# Side-chain substitutions in a minibinder against a short-chain dehydrogenase

The binder covered a largely hydrophobic surface made up of a methionine-rich helix, the exposed edge of a β-strand and part of another helix. This surface belongs to an NAD(P)-dependent dehydrogenase of the short-subunit alcohol dehydrogenase family, from Hyphomicrobiales.

Target sequence: MIGTALRGAFMMSRAVAPMMIPARRGLIVNISFWAAQLYEGNAIYGIAKAAADKMAADFAHELRSHNVAAIALYPGLVRTEAVLENAEYFDMSNSESPQFIGHVIAGLWRDPALMLKSGHALIAAALAREYCITDIDGYRPVPLSAADFVRD

Starting binder, 65 residues: MPKYSLSSDKVSIELEGEELMISASNGTVVIQPFASDEEFEKFLENPEENLKKIMEAVLKALEEQ

Predicted complex (target, then binder):
């Protein structure tokens, strides 16, 4: 539920903060989605994603003096087991592997300007293009925008 | 090069280079460096035991929800 997901992300940050602060470097990534900003899926899902964005912004504020970044990351359509089992109900032409998301997070970690990105909600496919990262099959996922979710 | 990792149904931890990557099922991923080269070298004296200690601390914190 919303409370459980929000509490879990908060408690994860609490568990790792004692190691990050002395290290004077770290990265926290909340996996969010466009549903945080516009209606997609259902209301509970959108509220949970909005909370993920808010937590990233607030953690970024609290951790900036310790050189620890916190961001919210928007994947596109990720080829999870569930998605693959139901592929006929999705437009798979612009999908992403789970490995792609991990590669983008590694790119963020290597980014010397990471602290300038801290506090923001960032699009995984856009970061990948900035970092010259492709998916496992060489595909370059196209970043989604708000226009991709507008329905007449 | 040896790869050290530990997983549960809620959390996975792996050593990637000189950083820990900690992933939670709630959709949070953390990259955590060590405070110093000295602490990293000390971690490597007993990497499997030290990963277990970190996992126990993370799981305890998550259980206190």
């Amino acid at each position: 539920m919303i409370g459980t997901a929000l509490r879990g992300a908060f408690m994860m940050s609490r568990a790792v903060a004692p190691m990050m602060i002395p290290a004077r470097r770290g990265l926290i990534v909340n996996i969010s989605f466009w549903a945080a900003q516009l209606y997609e899926g259902n209301a509970i899902y959108g509220i949970a994603k909005a909370a993920a964005d808010k937590m990233a912004a607030d953690f970024a504020h609290e951790l900036r003096s310790h050189n620890v970044a916190a961001i919210a990351l928007y994947p596109g359509l990720v080829r999870t087991e569930a998605v693959l089992e139901n592929a006929e109900y999705f437009d798979m032409s612009n999908s992403e592997s789970p490995q792609f998301i991990g590669h983008v997070i590694a790119g963020l970690w290597r980014d010397p300007a990471l602290m300038l990105k801290s506090g923001h909600a960032l699009i995984a496919a856009a970061l990948a293009r900035e970092y010259c990262i492709t998916d496992i099959d060489g595909y370059r996922p196209v970043p989604l925008s708000a226009a991709d979710f507008v329905r007449d | 090069m040896p790869k050290y990792s530990l997983s549960s149904d809620k959390v996975s931890i792996e050593l990637e280079g000189e950083e820990l990557m900690i992933s939670a099922s709630n959709g949070t991923v953390v990259i955590q460096p060590f405070a110093s080269d000295e602490e990293f070298e000390k971690f490597l004296e007993n990497p499997e035991e030290n990963l277990k200690k970190i996992m126990e601390a993370v799981l305890k914190a998550l259980e206190e929800q």

The binder's fourth strand paired with the target's edge strand, making backbone hydrogen bonds from binder positions 27, 29 and 31 to target Ile31, Val29 and Leu27, respectively. Substituted residues below are always the binder's. All structures and binding changes were computed, and none was checked by experiment.

## Pro33 to Glu, Phe34 to Tyr

Pro33, ending the pairing strand, rested on target Arg25 and Trp109, while loop residue Phe34 grazed target Ala23. The prediction for this mutant: probably a much worse binder. It could not be placed reliably on the target, so no contacts explained the loss. The starting design was kept.

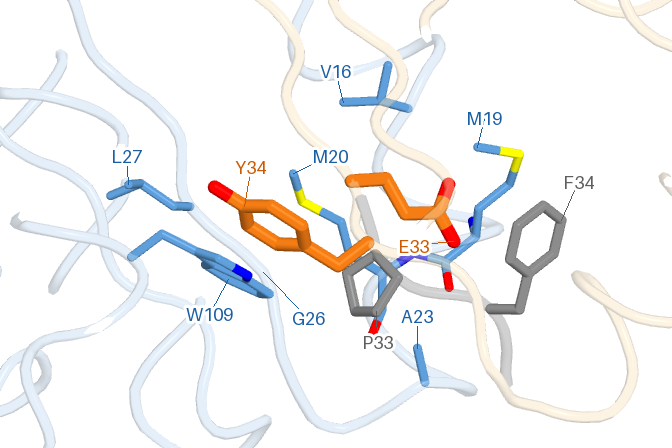
Pro33 to Glu and Phe34 to Tyr overlaid on the earlier pose near target Ala23 and Trp109, with old side chains gray, new ones orange and target residues blue. Here and below, any dashes link polar atoms that lie close in one sampled model; the text counts only contacts that most of the models share.

## Gly27 to Ile, Leu62 to Asp

Gly27 hydrogen-bonded to the backbone of target Ile31, and Leu62, in the binder's second helix, covered target Gly8, Met11 and Met12. The mutant was a weaker predicted hit than the starting design and was dropped.

The strand slipped by one residue, with binder Asn26 and Thr28 taking over the bonds to target Ile31 and Val29. Ile27 met target Ala9, Met12 and Ile28, while Asp62 made only a backbone bond to target Arg7. Either the slip or the lost hydrophobic cover could have been responsible.

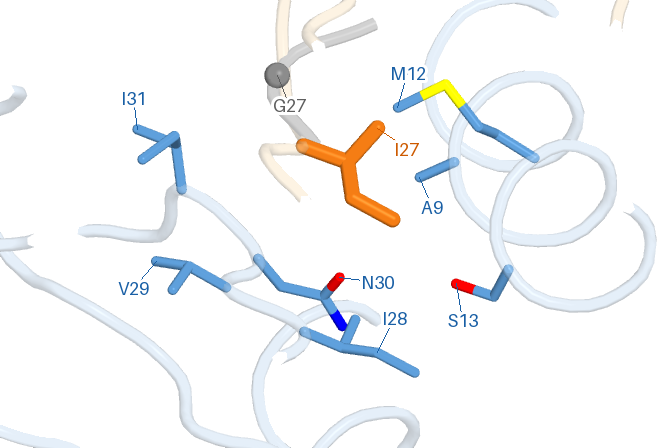
Gly27 to Ile near target Ala9, Met12 and Ile28.

## Ala24 to Glu, Val29 to Ile

Ala24, in the third strand, touched target Met12. Val29 paired with the target's own Val29 and leaned on target Ile105. The mutant was predicted to underperform the starting design badly and was discarded. No dependable binding mode emerged. A charge beside Met12 may have been costly, but the substitutions were not separated.

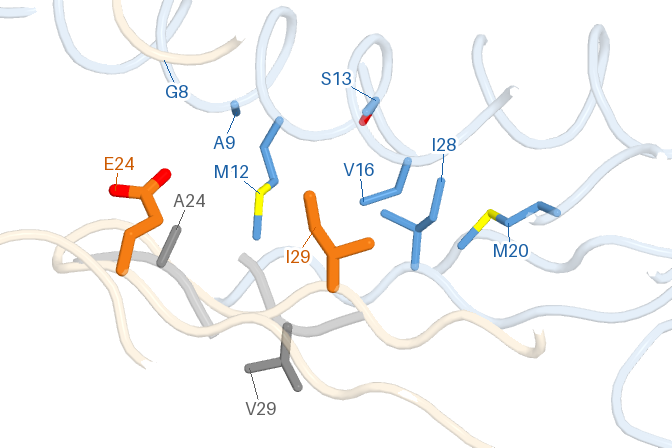
Ala24 to Glu and Val29 to Ile overlaid on the earlier pose near target Met12, Val16 and Ile28.

## Thr28 to Met, Gln32 to Met

In the pairing strand, Thr28 touched target Met12 and hydrogen-bonded to target Asn30. Gln32 lay against target Met19 and Met20 and bonded to their backbone. Together, the substitutions shifted predicted binding very favorably, giving a new best design so far.

Met28 reached target Ala9, Met12, Ser13 and Ile28, and Met32 spanned target Val16, Met19 and Met20. Flexible nonpolar chains apparently suited this greasy helix face well enough to outweigh the lost hydrogen bonds, though their separate shares were unknown.

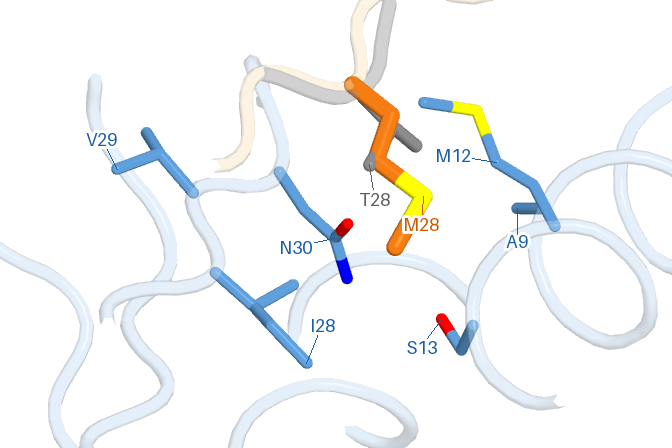
Thr28 to Met near target Ala9, Met12, Ser13 and Ile28.

## Gly27 to Thr, Pro33 to Asn

Gly27 supplied a backbone bond, and Pro33 now touched target Ala23 as well as Arg25 and Trp109. The computed verdict: probably a neutral change, and it was not adopted.

Thr27 preserved the pairing and touched target Ala9, so glycine was not essential there. Asn33 hydrogen-bonded to target Arg25 and stayed against Trp109. Small packing losses nearby may have offset these gains.

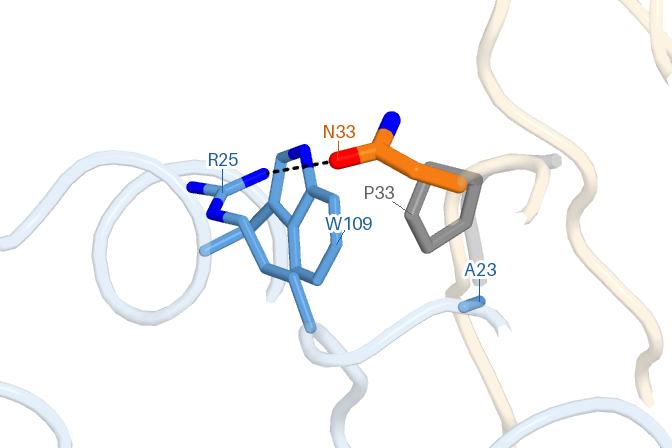
Gly27 to Thr and Pro33 to Asn, viewed at position 33 with target Ala23, Arg25 and Trp109.

## Val30 to Phe, Ile31 to Lys

Val30 touched target Val16 and Met20. Ile31, on the strand's opposite face, contacted target Leu27, Ile105 and Trp109. This mutant was a stronger predicted hit and became the best design so far.

Phe30 spread across target Met12, Ser13, Val16, Met20 and Ile28. Lys31 kept the backbone bond and the Trp109 contact but gave up the other packing. The gain plausibly came from the ring filling the space between the target's helix and strand.

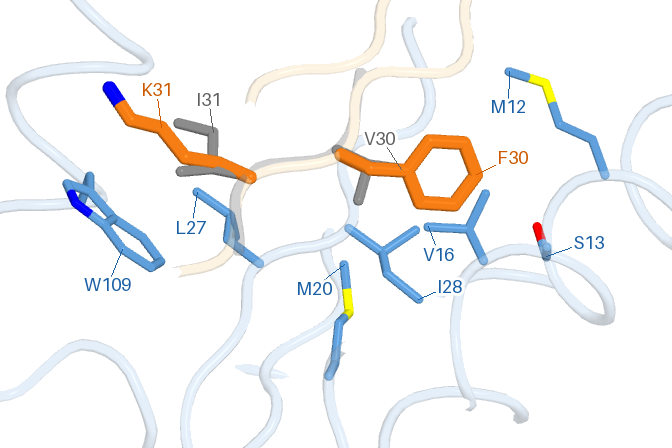
Val30 to Phe and Ile31 to Lys near target Met12, Val16, Met20, Ile28 and Trp109.

## Met1 to Gly, Tyr4 to Leu, Ala57 to Met, Glu64 to Gln

Met1 and Tyr4 had no lasting contact with the target. Ala57, in the second helix, brushed target Ala15, and Glu64 brushed target Arg7 and Met11. The mutant was expected to outbind the best design so far and replaced it.

Met57 settled against target Ala15, while Gly1 and Leu4 stayed clear and Gln64 only skimmed target Arg7. Methionine's longer reach was the most visible explanation, although it was never tested alone.

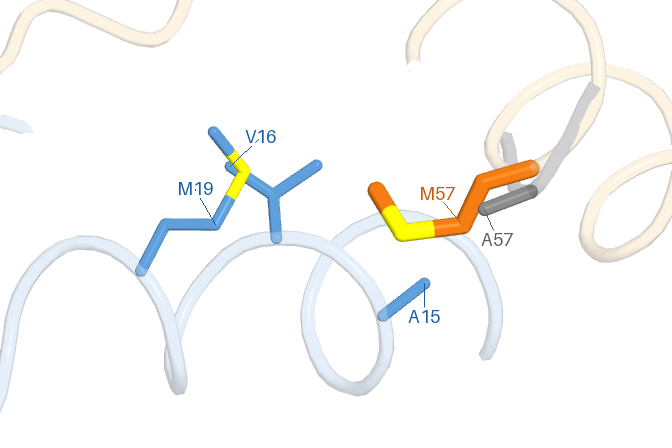
Ala57 to Met near target Ala15, Val16 and Met19.

## Glu19 to Met, Lys31 to Gly

Glu19, in the third strand, hydrogen-bonded to target Trp109, and both it and Lys31 lay against that ring. These substitutions shifted predicted binding very unfavorably and were rejected.

Met19 touched target Ala106 and Trp109 without the hydrogen bond. Gly31 retained its backbone pairing but no longer covered the ring. Poorer engagement of Trp109, or a strand loosened by glycine, could explain the drop.

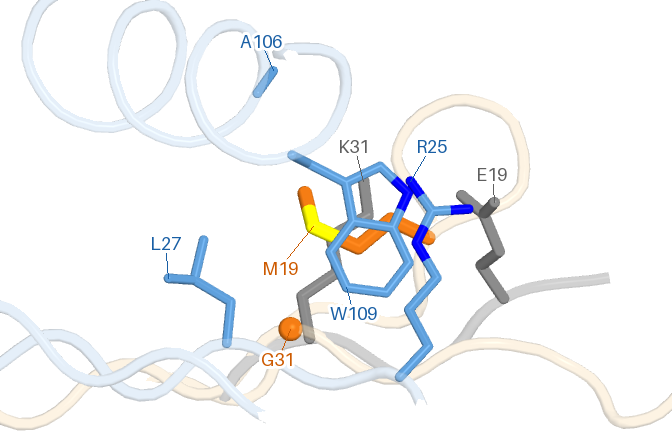
Glu19 to Met and Lys31 to Gly near target Leu27, Ala106 and Trp109.

## Ile22 to Ala, Gln64 to Leu

Ile22, in the third strand, contacted target Val16, and Gln64 skimmed target Arg7. The prediction: probably a much worse binder, so neither substitution was kept.

Leu64 remained peripheral, but Ala22 lost touch with the target, and binder Phe30 lost target Met12 and Ser13. This suggested that Ile22 both covered the helix and supported the neighboring ring.

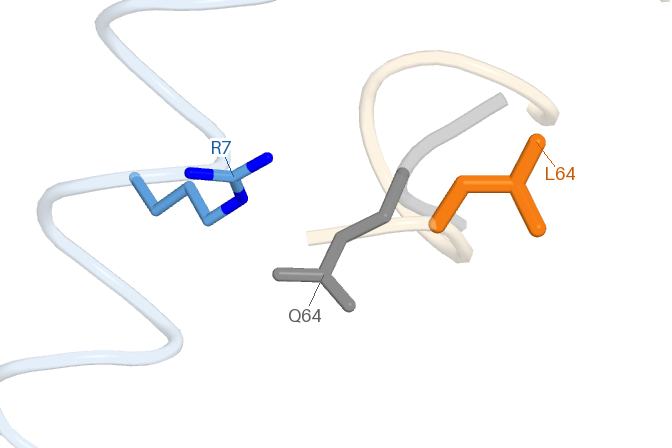
Ile22 to Ala and Gln64 to Leu, viewed at position 64 with target Arg7.

## Phe30 to Asn, Lys31 to Ile

Phe30 lay between the target's helix and strand, and Lys31 lay against target Trp109. The mutant was a far weaker predicted hit and was set aside.

The pose shifted, and Asn30 touched only target Met20. Ile31 regained packing with target Leu27, which left the small polar side chain in a hydrophobic hollow as the likelier cause.

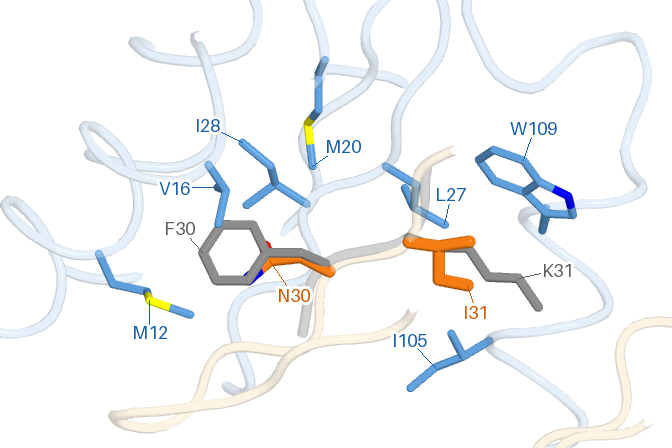
Phe30 to Asn and Lys31 to Ile near target Val16, Met20, Leu27 and Trp109.

## Phe30 to Ala, Phe34 to Leu, Leu62 to Asn, Gln64 to Asn

Phe30 filled the hollow and Leu62 covered target Gly8 and Met12. Phe34 and Gln64 lightly touched target Ala23 and Arg7, respectively. The mutant was modelled to underperform the best design so far and went no further.

Ala30 hardly reached the hollow's walls, Leu34 made no stable contact, and Asn62 kept only target Met12. A backbone bond from Asn64 to target Arg7 apparently could not repay the lost nonpolar surface.

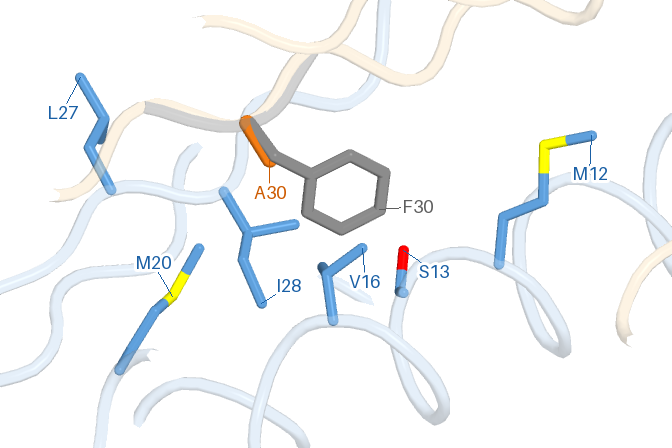
Phe30 to Ala near target Met12, Val16, Met20 and Ile28.

## Asn26 to Pro, Pro33 to Ala

Loop residue Asn26 brushed target Gly8, Ala9 and Met12, while Pro33 rested on target Ala23, Arg25 and Trp109. The pair moved predicted binding unfavorably and was dropped.

Pro26 left the surface and Ala33 only grazed the proline's former partners. Contact thinned at both ends of the pairing strand, perhaps outweighing a new salt bridge between binder Glu19 and target Arg25.

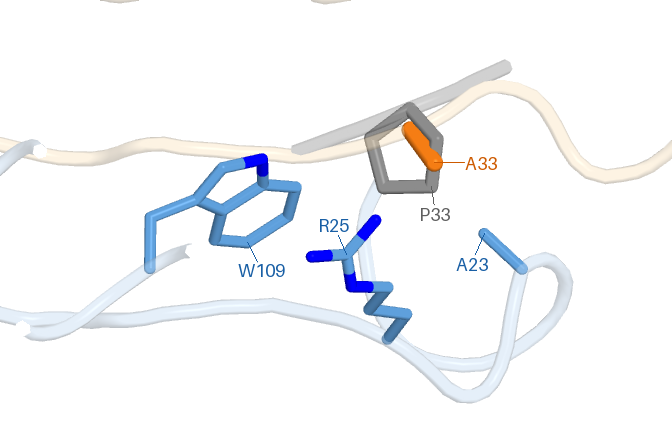
Pro33 to Ala near target Ala23, Arg25 and Trp109.

## Val29 to Leu, Phe30 to Trp

Val29 paired with the target strand and touched target Ile105, and Phe30 occupied the hollow. The computed verdict: probably a worse binder, and it was not retained.

Leu29 added packing with target Val29, and Trp30 kept the phenylalanine's partners while hydrogen-bonding to target Ser13. The contacts did not explain the loss, though crowding or leucine's lower strand preference was possible.

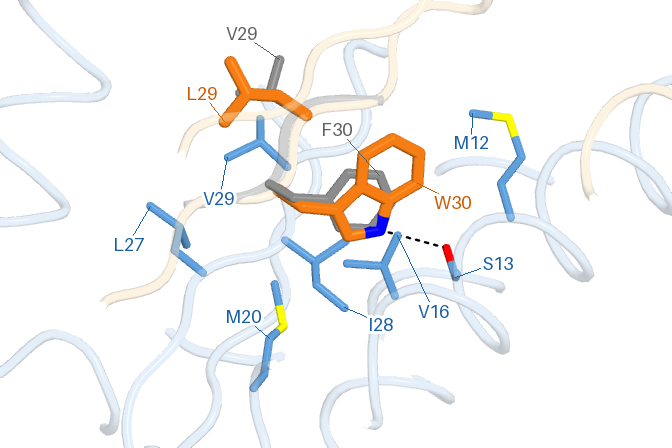
Val29 to Leu and Phe30 to Trp near target Ser13, Val16, Ile28 and Val29.

## Asn26 to Met, Lys31 to Ile

Asn26 sat loosely by target Gly8, Ala9 and Met12, and Lys31 covered target Trp109. The mutant was a comparable predicted hit, so the best design so far stood.

Met26 packed more closely against the same residues, and Ile31 added target Leu27, without evident benefit. Isoleucine's acceptance here supported the view that Asn30 had caused the earlier large loss.

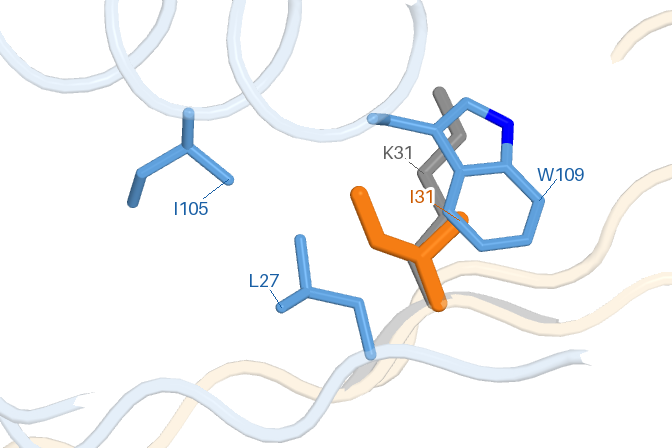
Lys31 to Ile near target Leu27, Ile105 and Trp109.

## Pro33 to Glu, Ile54 to Met

Pro33 touched target Ala23, Arg25 and Trp109, and Ile54, in the second helix, touched target Met19. The mutant was predicted to match the best design so far and was not adopted.

Met54 kept the Met19 contact. Glu33 lost target Ala23 but stayed against Trp109 and formed a salt bridge with Arg25, probably an even trade. The first mutant's result therefore may have reflected Tyr34 or the different starting background.

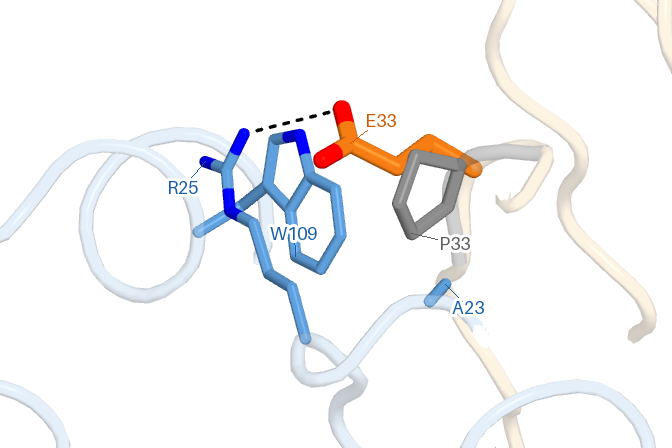
Pro33 to Glu near target Ala23, Arg25 and Trp109.

## Leu20 to Met, Asn26 to Gln, Lys31 to Leu, Met32 to Ile

Leu20 grazed target Met19, and Asn26 grazed target Gly8, Ala9 and Met12. Lys31 covered target Trp109, while Met32 spanned target Val16, Met19 and Met20. The set shifted predicted binding unfavorably and was discarded.

The new methionine at position 20 met target Met19, Gln26 brushed target Ala5, Leu31 added target Leu27, and Ile32 kept its predecessor's partners. Binder Met28 lost target Asn30, but the contacts offered no clear cause.

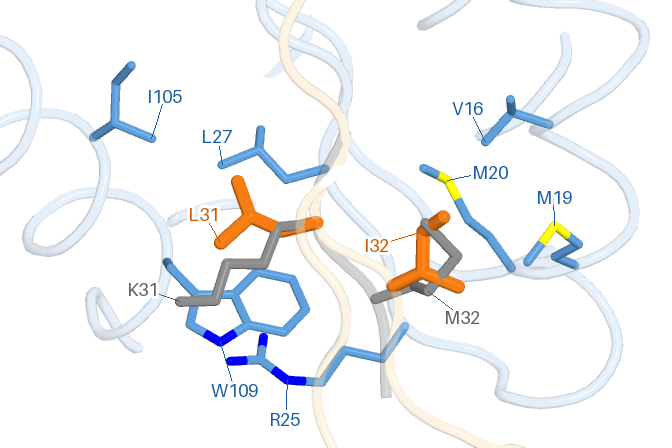
Lys31 to Leu and Met32 to Ile near target Val16, Met19, Met20, Leu27 and Trp109.

## Ala35 to Pro, Leu62 to Met

Loop residue Ala35 touched target Pro22 and Ala23, and Leu62 covered target Gly8 and Met12. The prediction: probably a neutral change, and it was not carried forward.

Pro35 kept both contacts, and Met62 held target Met12 while losing Gly8. Both replacements preserved nonpolar character, which likely explained the tolerance.

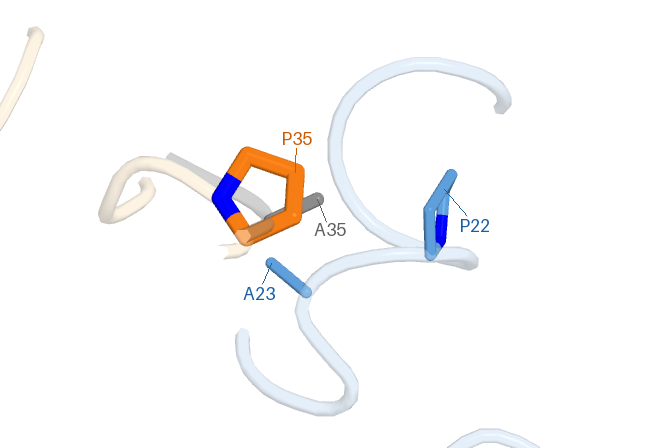
Ala35 to Pro near target Pro22 and Ala23.

## Glu19 to His, Leu20 to Phe, Phe30 to Leu, Leu62 to Phe

Glu19 bonded to target Trp109, Leu20 grazed target Met19, Phe30 filled the hollow, and Leu62 covered target Gly8 and Met12. The mutant was a far weaker predicted hit and was rejected.

His19 preserved the hydrogen bond and Phe20 met target Met19. Leu30 lost target Ser13, and Phe62 only skimmed the helix. A poorer fit at positions 30 and 62 was plausible, but these modest changes did not fully explain so large a drop.

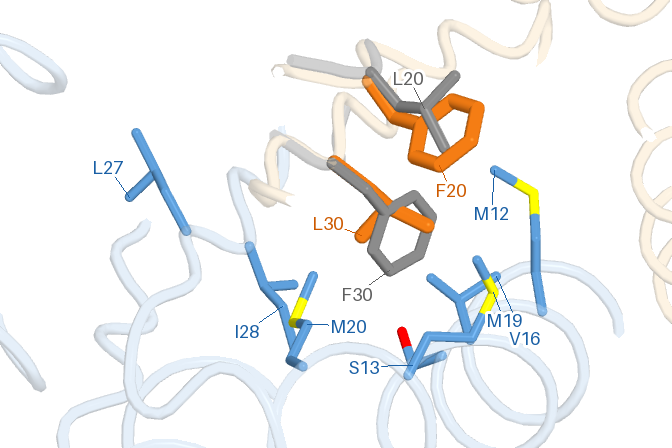
Phe30 to Leu and Leu20 to Phe near target Met12, Val16, Met19 and Met20.

## The final design and what the target wants

The overall best was the seventh mutant, predicted to bind far better than the start, with a confidently modelled interface. It carried Gly1, Leu4, Met28, Phe30, Lys31, Met32, Met57 and Gln64.

Final sequence: GPKLSLSSDKVSIELEGEELMISASNGMVFKMPFASDEEFEKFLENPEENLKKIMEMVLKALEQQ

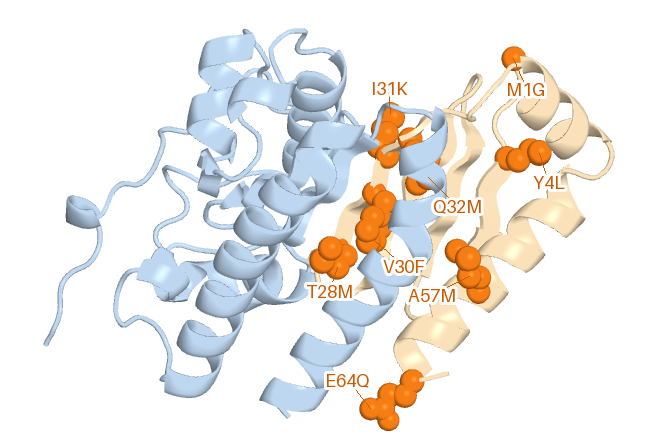
The final complex, with the target pale blue, the binder pale orange and side chains that differ from the start as orange spheres.

The predictions favored a strand paired through binder positions 27, 29 and 31, presenting Met28, Phe30 and Met32 to the hydrophobic face around target Met12, Val16, Met19 and Met20. Around it, they favored nonpolar cover from binder Ile22, Ala24, Met57 and Leu62, with isoleucine or methionine at 54. On the other face, they favored Val29 against target Ile105, and Glu19 with lysine or isoleucine at 31 against target Trp109. Position 33 accepted proline, asparagine or glutamate, each of which engaged target Arg25 and Trp109.

Since substitutions came in groups, the cautions remain inferences. The predictions disfavored replacing Phe30 with anything tested, whether smaller, polar or larger. They also went against mutants with alanine at 22 or 33, glycine at 31, a charge at 24, a larger residue at 29, or a polar or aromatic residue at 62.